Substitutions in a nanobody against a DauR-like transcriptional regulator

The target is the transcriptional regulator DauR-like HTH domain-containing protein.

Target sequence: MTAPADHPLVSAVKPLVDAMGAELVGPELAEPDDVVLAWEGEDVIAVRLPQLSDSLDHILAALERRHGMPLAGLDRKAKQSVVRSLEARGAFAVRHGVETVAGALGVSRFTVYNYLNREHAAKGE

Starting nanobody, numbered sequentially along the chain: QVQLVETGGGLVQPGGSLKLSCAASGSSLINYLVGWYRQAPGKQRELVATMFLTVSIISEDSVKGRFTISRDNAKNTVYLQMNSLKPEDTAVYYCNAELDEGGPKNYWGQGTQVTVSS

All structures and outcomes here are computed predictions, not laboratory measurements.

1. The starting nanobody is the first reference. Its Leu99, in CDR3, only grazes the target's Phe110. What is the call on Leu99Ile: keep, cut or indifferent? Prediction: Indifferent; modelled binding is about level, and Leu99 stays. Isoleucine grazes Phe110 too. Rearranging a hydrophobic side chain probably matters little when it contributes so little contact.

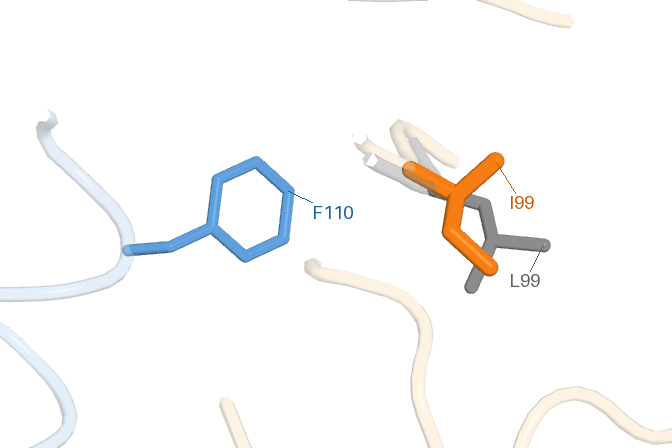
Leu99Ile beside the target's Phe110, with the old side chain in gray, the new one in orange and the target in blue. These views use one predicted model apiece and draw its polar contacts as dashes; the text follows the consensus of the predictions, so the two can differ.

2. Leu33, in the binder's CDR1, packs against the target's Phe110 and Tyr113. How is binding affected by Leu33Tyr? Prediction: Very negatively, and the mutant is dropped. It has no reliable binding pose, so its contacts cannot be described. A plausible explanation is that the space beside the two target rings suits a leucine but cannot take a long, rigid aromatic side chain.

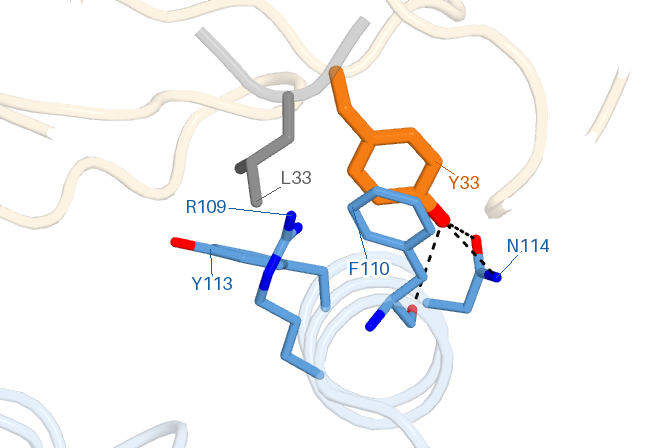
Leu33Tyr with the target's Arg109, Phe110, Tyr113 and Asn114.

3. The binder's Val55, in CDR2, rests against the target's Leu116, Asn117 and His120, and its backbone hydrogen-bonds to Asn117. If Val55Leu is introduced, is binding expected to drop? Prediction: Yes, it is expected to drop, so Val55 stays. The mutant's position on the target is uncertain. Leucine reaches farther than valine and may push this stretch of backbone away from the target helix.

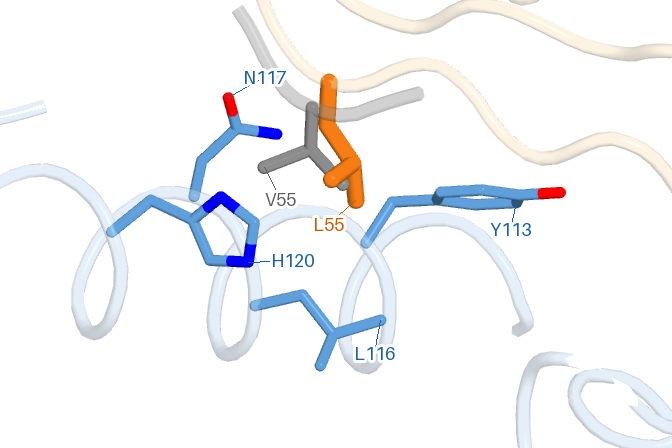
Val55Leu with the target's Tyr113, Leu116, Asn117 and His120.

4. Thr54, in CDR2, hydrogen-bonds to the target's Asn117 through both its backbone and its side chain. Should Thr54Ile be kept, cut or met with indifference? Prediction: Keep; computed binding improves, and this mutant becomes the reference. Isoleucine gives up the side-chain hydrogen bond, retains the backbone one and now packs against the target's His120. The nonpolar contact appears to be worth more than the hydroxyl's bond, which may offer little advantage over bonding to water.

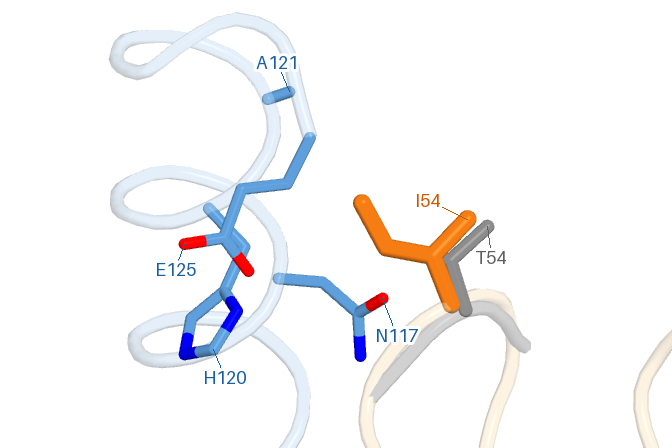
Thr54Ile with the target's Asn117, His120, Ala121 and Glu125.

5. The binder's Asp100, in CDR3, lies against the target's Phe110. What does Asp100Tyr do to binding? Prediction: It weakens binding, and Asp100 is retained. Tyrosine also packs against Phe110, so the contacts do not explain the loss. Placing one aromatic ring next to another is no guarantee of a gain.

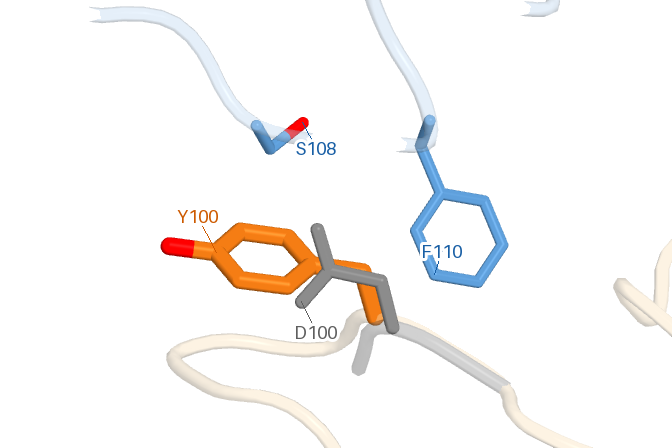
Asp100Tyr with the target's Ser108 and Phe110.

6. Glu98, in the binder's CDR3, forms a salt bridge with the target's Arg109 and packs against Phe110. Suppose Glu98Gln is made: does predicted binding fall? Prediction: Yes, it falls, and the reference is unchanged. Glutamine hydrogen-bonds to Arg109, but neither it nor the binder's Phe52 still packs against Phe110. Because glutamine is nearly the same size as glutamate, the missing negative charge is the likely cause, perhaps compounded by the looser packing.

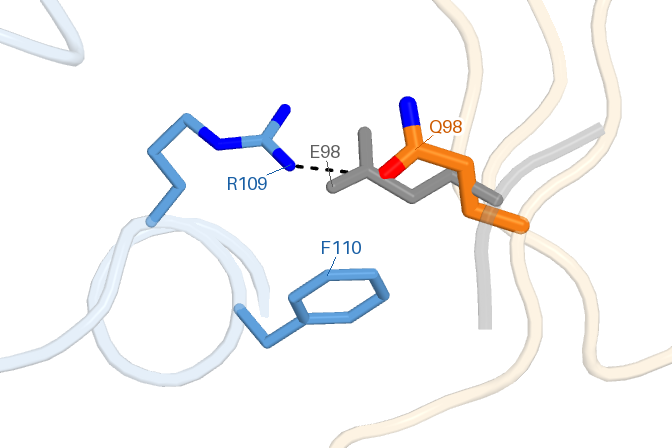
Glu98Gln with the target's Arg109 and Phe110.

7. The binder's Phe52, in CDR2, packs against the target's Phe110 and Tyr113, while its backbone hydrogen-bonds to Asn117. Keep, cut or indifferent for Phe52Gly? Prediction: Cut; modelled binding is far worse. No dependable pose emerges. Glycine removes the whole ring from an aromatic cluster and makes the backbone more flexible, which probably undermines both the packing and the alignment of CDR2 with Asn117.

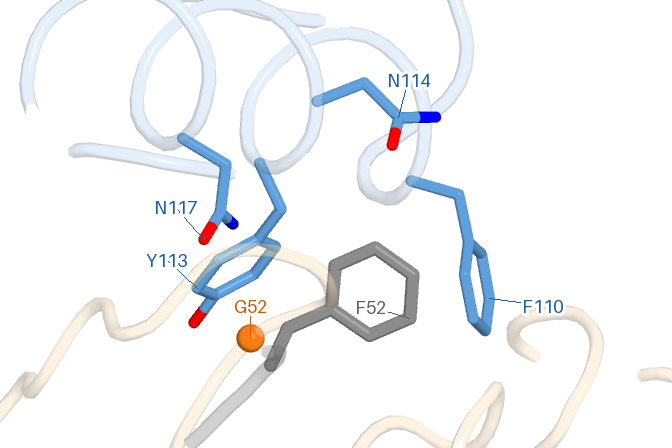
Phe52Gly, laid onto the reference's pose, with the target's Phe110, Tyr113, Asn114 and Asn117.

8. The reference still has Glu98, paired with the target's Arg109 and touching Phe110. How does binding respond to Glu98Asp? Prediction: Negatively, so Glu98 stays. Aspartate packs against Phe110 but makes no salt bridge, and the binder's Glu101 takes over from Asp100 in contacting Phe110. Aspartate keeps the charge but is one carbon shorter. Together with the glutamine mutant, this suggests that the position needs both charge and reach.

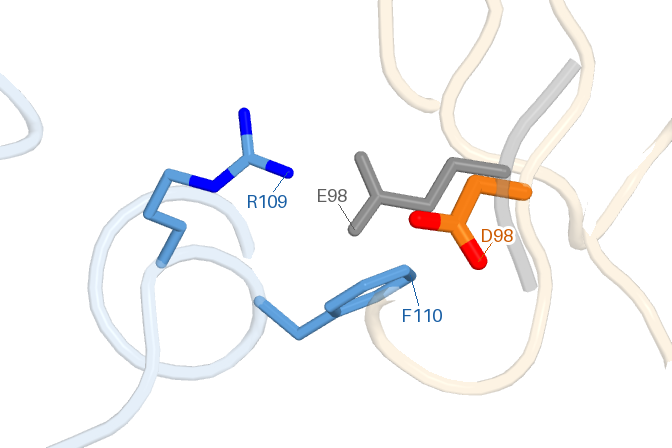
Glu98Asp with the target's Arg109 and Phe110.

9. Thr50, in the binder's CDR2, hydrogen-bonds to the target's Tyr113. Would Thr50Ser lower binding? Prediction: No, binding is expected to stay about level, and Thr50 is retained. Serine preserves the bond to Tyr113. Elsewhere, a hydrogen bond from the binder's Lys64 to the backbone of the target's Ala93 disappears at no evident cost. A small side chain with a hydroxyl seems sufficient, with threonine's methyl group adding little.

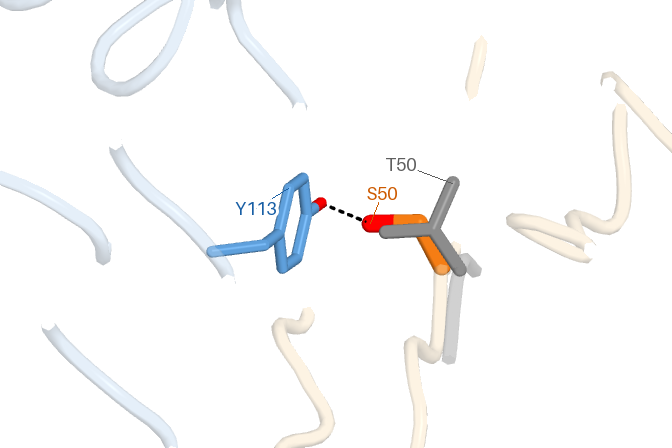
Thr50Ser with the target's Tyr113.

10. Back in CDR1, Leu33 sits against the target's Phe110 and Tyr113. What is the verdict on Leu33Trp: keep, cut or indifferent? Prediction: Cut; computed binding worsens sharply. As with tyrosine, the mutant cannot be placed on the target with confidence. Both results point to a tight space that accepts a medium aliphatic side chain and excludes large rings.

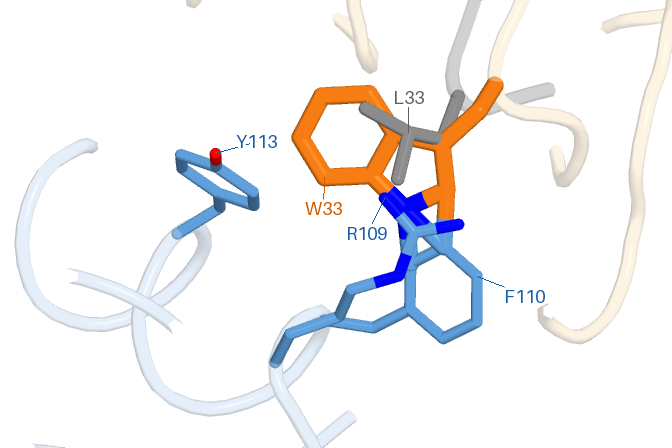
Leu33Trp with the target's Arg109, Phe110 and Tyr113.

11. Ser59, in the binder's CDR2, makes only glancing contact with the target's Arg95. How is binding affected by Ser59His? Prediction: Positively, and the mutant becomes the reference, carrying Thr54Ile/Ser59His. Histidine brushes the target's Ala93, Val98 and Tyr113 as well as Arg95. None of these contacts is close, but the ring may fill space between the target's loop and helices that serine leaves empty.

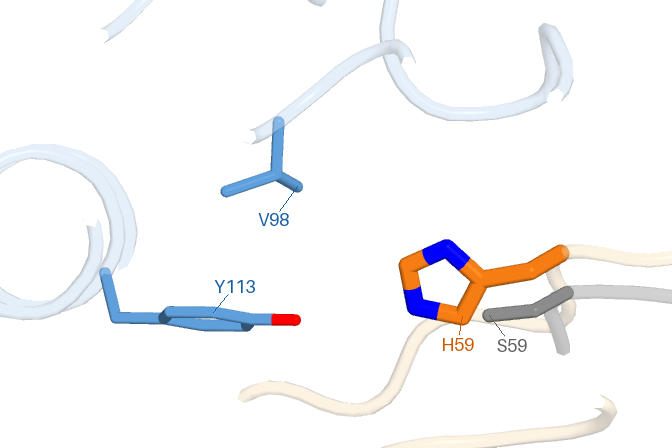
Ser59His with the target's Val98 and Tyr113.

12. The binder's Ile54 packs against the target's His120 and hydrogen-bonds to Asn117 through its backbone. Assuming Ile54Val is introduced, is binding predicted to drop? Prediction: Yes, it drops, and Ile54 remains. Valine makes the same contacts, so they give no direct explanation. Being one carbon smaller, it may simply cover His120 less fully.

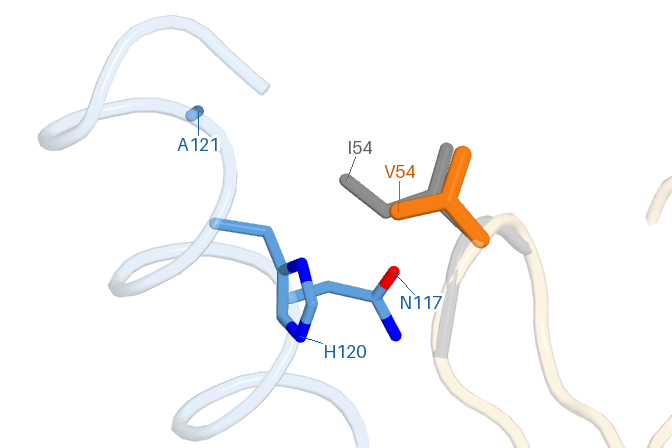
Ile54Val with the target's Asn117, His120 and Ala121.

13. In CDR2, Thr50 still offers its hydroxyl to the target's Tyr113. Is Thr50Trp one to keep, one to cut or a matter of indifference? Prediction: Cut; modelled binding is much worse. Tryptophan packs against Tyr113 in place of the hydrogen bond, while the binder's Ile57 loses Tyr113 and gains contact with the target's Ala93. The bulky ring probably displaces a useful neighbor as well as removing the hydroxyl that both threonine and serine supply.

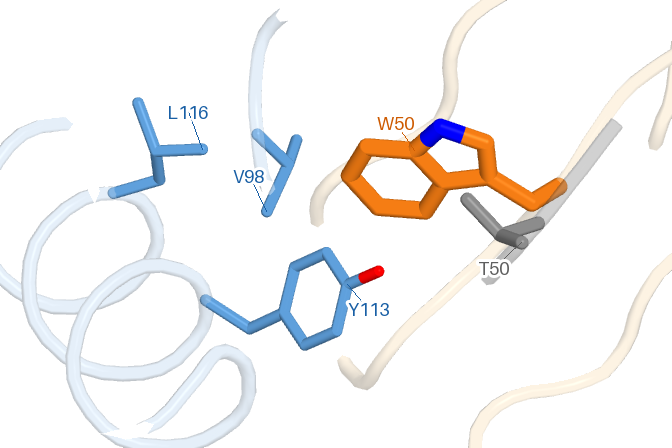
Thr50Trp with the target's Val98, Tyr113 and Leu116.

14. Ile54 contacts the target's His120 with its side chain and Asn117 with its backbone. With His59 now in the binder, what effect does the reversion Ile54Thr have on binding? Prediction: A negative one, so Ile54 stays. Threonine regains its side-chain hydrogen bond to Asn117 and loses the packing against His120. The preference seen in mutant 4 holds in this new background, supporting the inference that nonpolar contact matters more here.

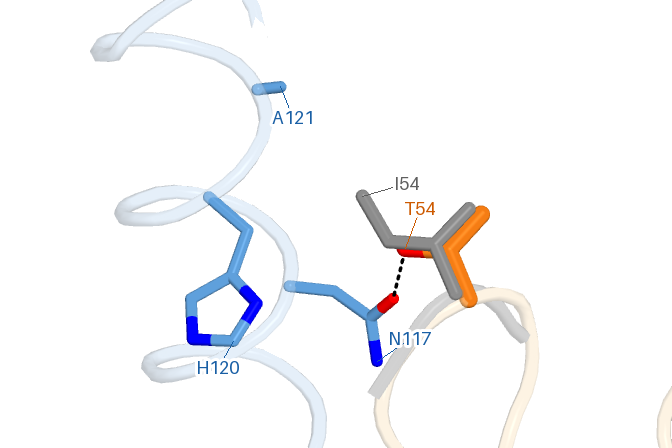
Ile54Thr with the target's Asn117, His120 and Ala121.

15. The binder's Ile57, in CDR2, packs against the target's Phe92 and Tyr113. If it is changed by Ile57Leu, should binding be expected to decline? Prediction: No, it is expected to rise, and the reference now carries Thr54Ile/Ile57Leu/Ser59His. Leucine has the same partners, so the contacts alone do not account for the gain. Its branch lies one carbon farther from the backbone, which may fit the two rings more comfortably.

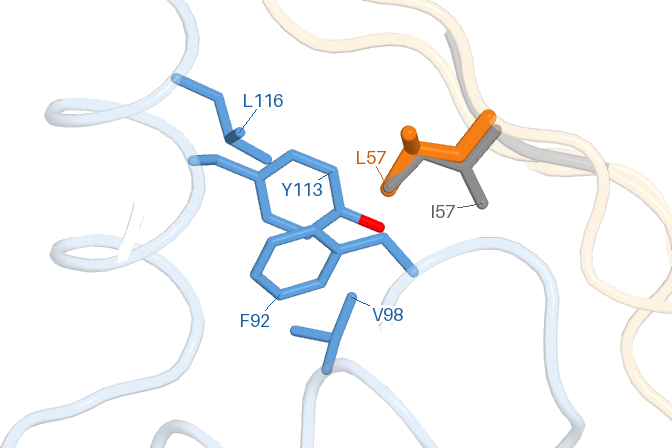
Ile57Leu with the target's Phe92, Val98, Tyr113 and Leu116.

16. In this reference, the binder's His59 lightly touches the target's Phe92, Ala93, Val94, Arg95, Val98 and Tyr113. What is the call on His59Leu: keep, cut or indifferent? Prediction: Cut; computed binding worsens. Leucine still brushes Phe92, Ala93 and Val94 but no longer reaches Arg95, Val98 or Tyr113. The binder's Lys64 gains a hydrogen bond to the Ala93 backbone, which does not make up the difference. Histidine's flat, polar ring seems to span this site better than either serine or leucine.

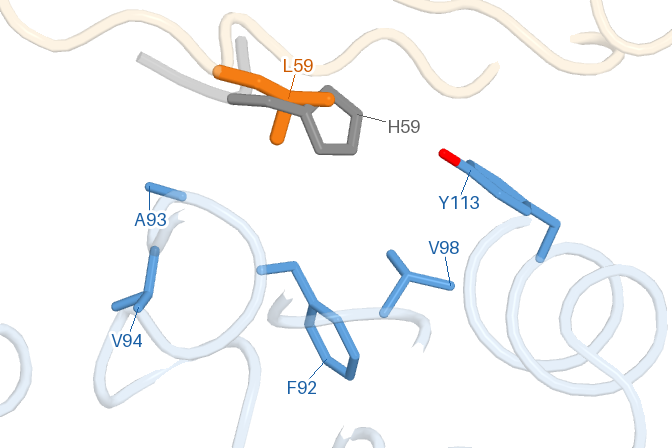
His59Leu with the target's Phe92, Ala93, Val94, Val98 and Tyr113.

17. The binder's Ile54 now packs against the target's Ala121 as well as His120, and keeps its backbone bond to Asn117. How is binding affected by Ile54Phe? Prediction: Negatively, and the reference stands. Phenylalanine retains the backbone bond and the His120 contact but loses Ala121, and the neighboring Val55 loses its own contact with His120. With valine and threonine also falling short, the site appears to reward isoleucine's particular size and shape over hydrophobicity alone.

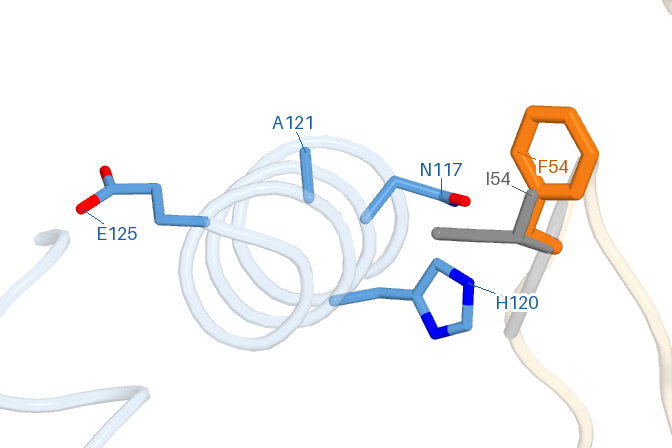
Ile54Phe with the target's Asn117, His120, Ala121 and Glu125.

The best design overall is Thr54Ile/Ile57Leu/Ser59His. It is predicted to bind far better than the starting nanobody, and its interface is modelled with confidence.

Final sequence: QVQLVETGGGLVQPGGSLKLSCAASGSSLINYLVGWYRQAPGKQRELVATMFLIVSLIHEDSVKGRFTISRDNAKNTVYLQMNSLKPEDTAVYYCNAELDEGGPKNYWGQGTQVTVSS

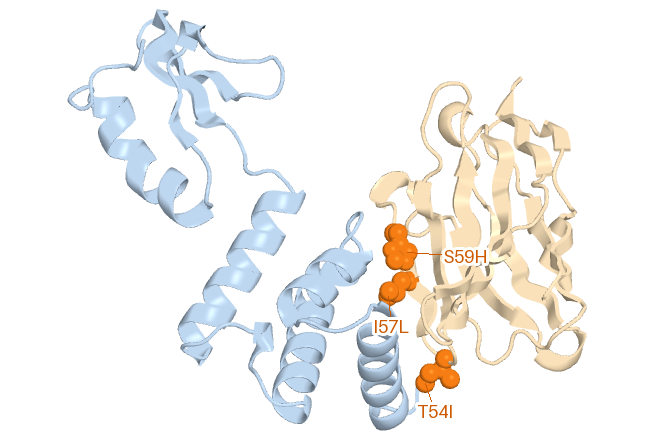
The final complex, with the target in pale blue, the binder in pale orange and the side chains that differ from the start as orange spheres.

The predictions favor a binder that fits closely around the target's Phe110 and Tyr113, with a medium aliphatic side chain at binder position 33, phenylalanine's ring at 52 and a small hydroxyl-bearing residue at 50. Leucine is preferred to isoleucine at 57, against Phe92 and Tyr113, and histidine does best of the residues tried at 59. Farther along the target helix, the binder's backbone at 52, 54 and 55 hydrogen-bonds to Asn117, while Ile54 and the compact Val55 cover His120 and its neighbors.

For the target's Arg109, the predictions favor the charge and length of glutamate at binder position 98. The framework residues Glu46 and Glu60 form salt bridges with the target's Arg95, although neither is varied here. Modelled binding tolerates isoleucine at 99 and serine at 50. It suffers from large rings at 33, 50, 54 or 100, leucine at 55 or 59, a smaller residue at 54, glycine at 52, and a neutral or shortened side chain at 98.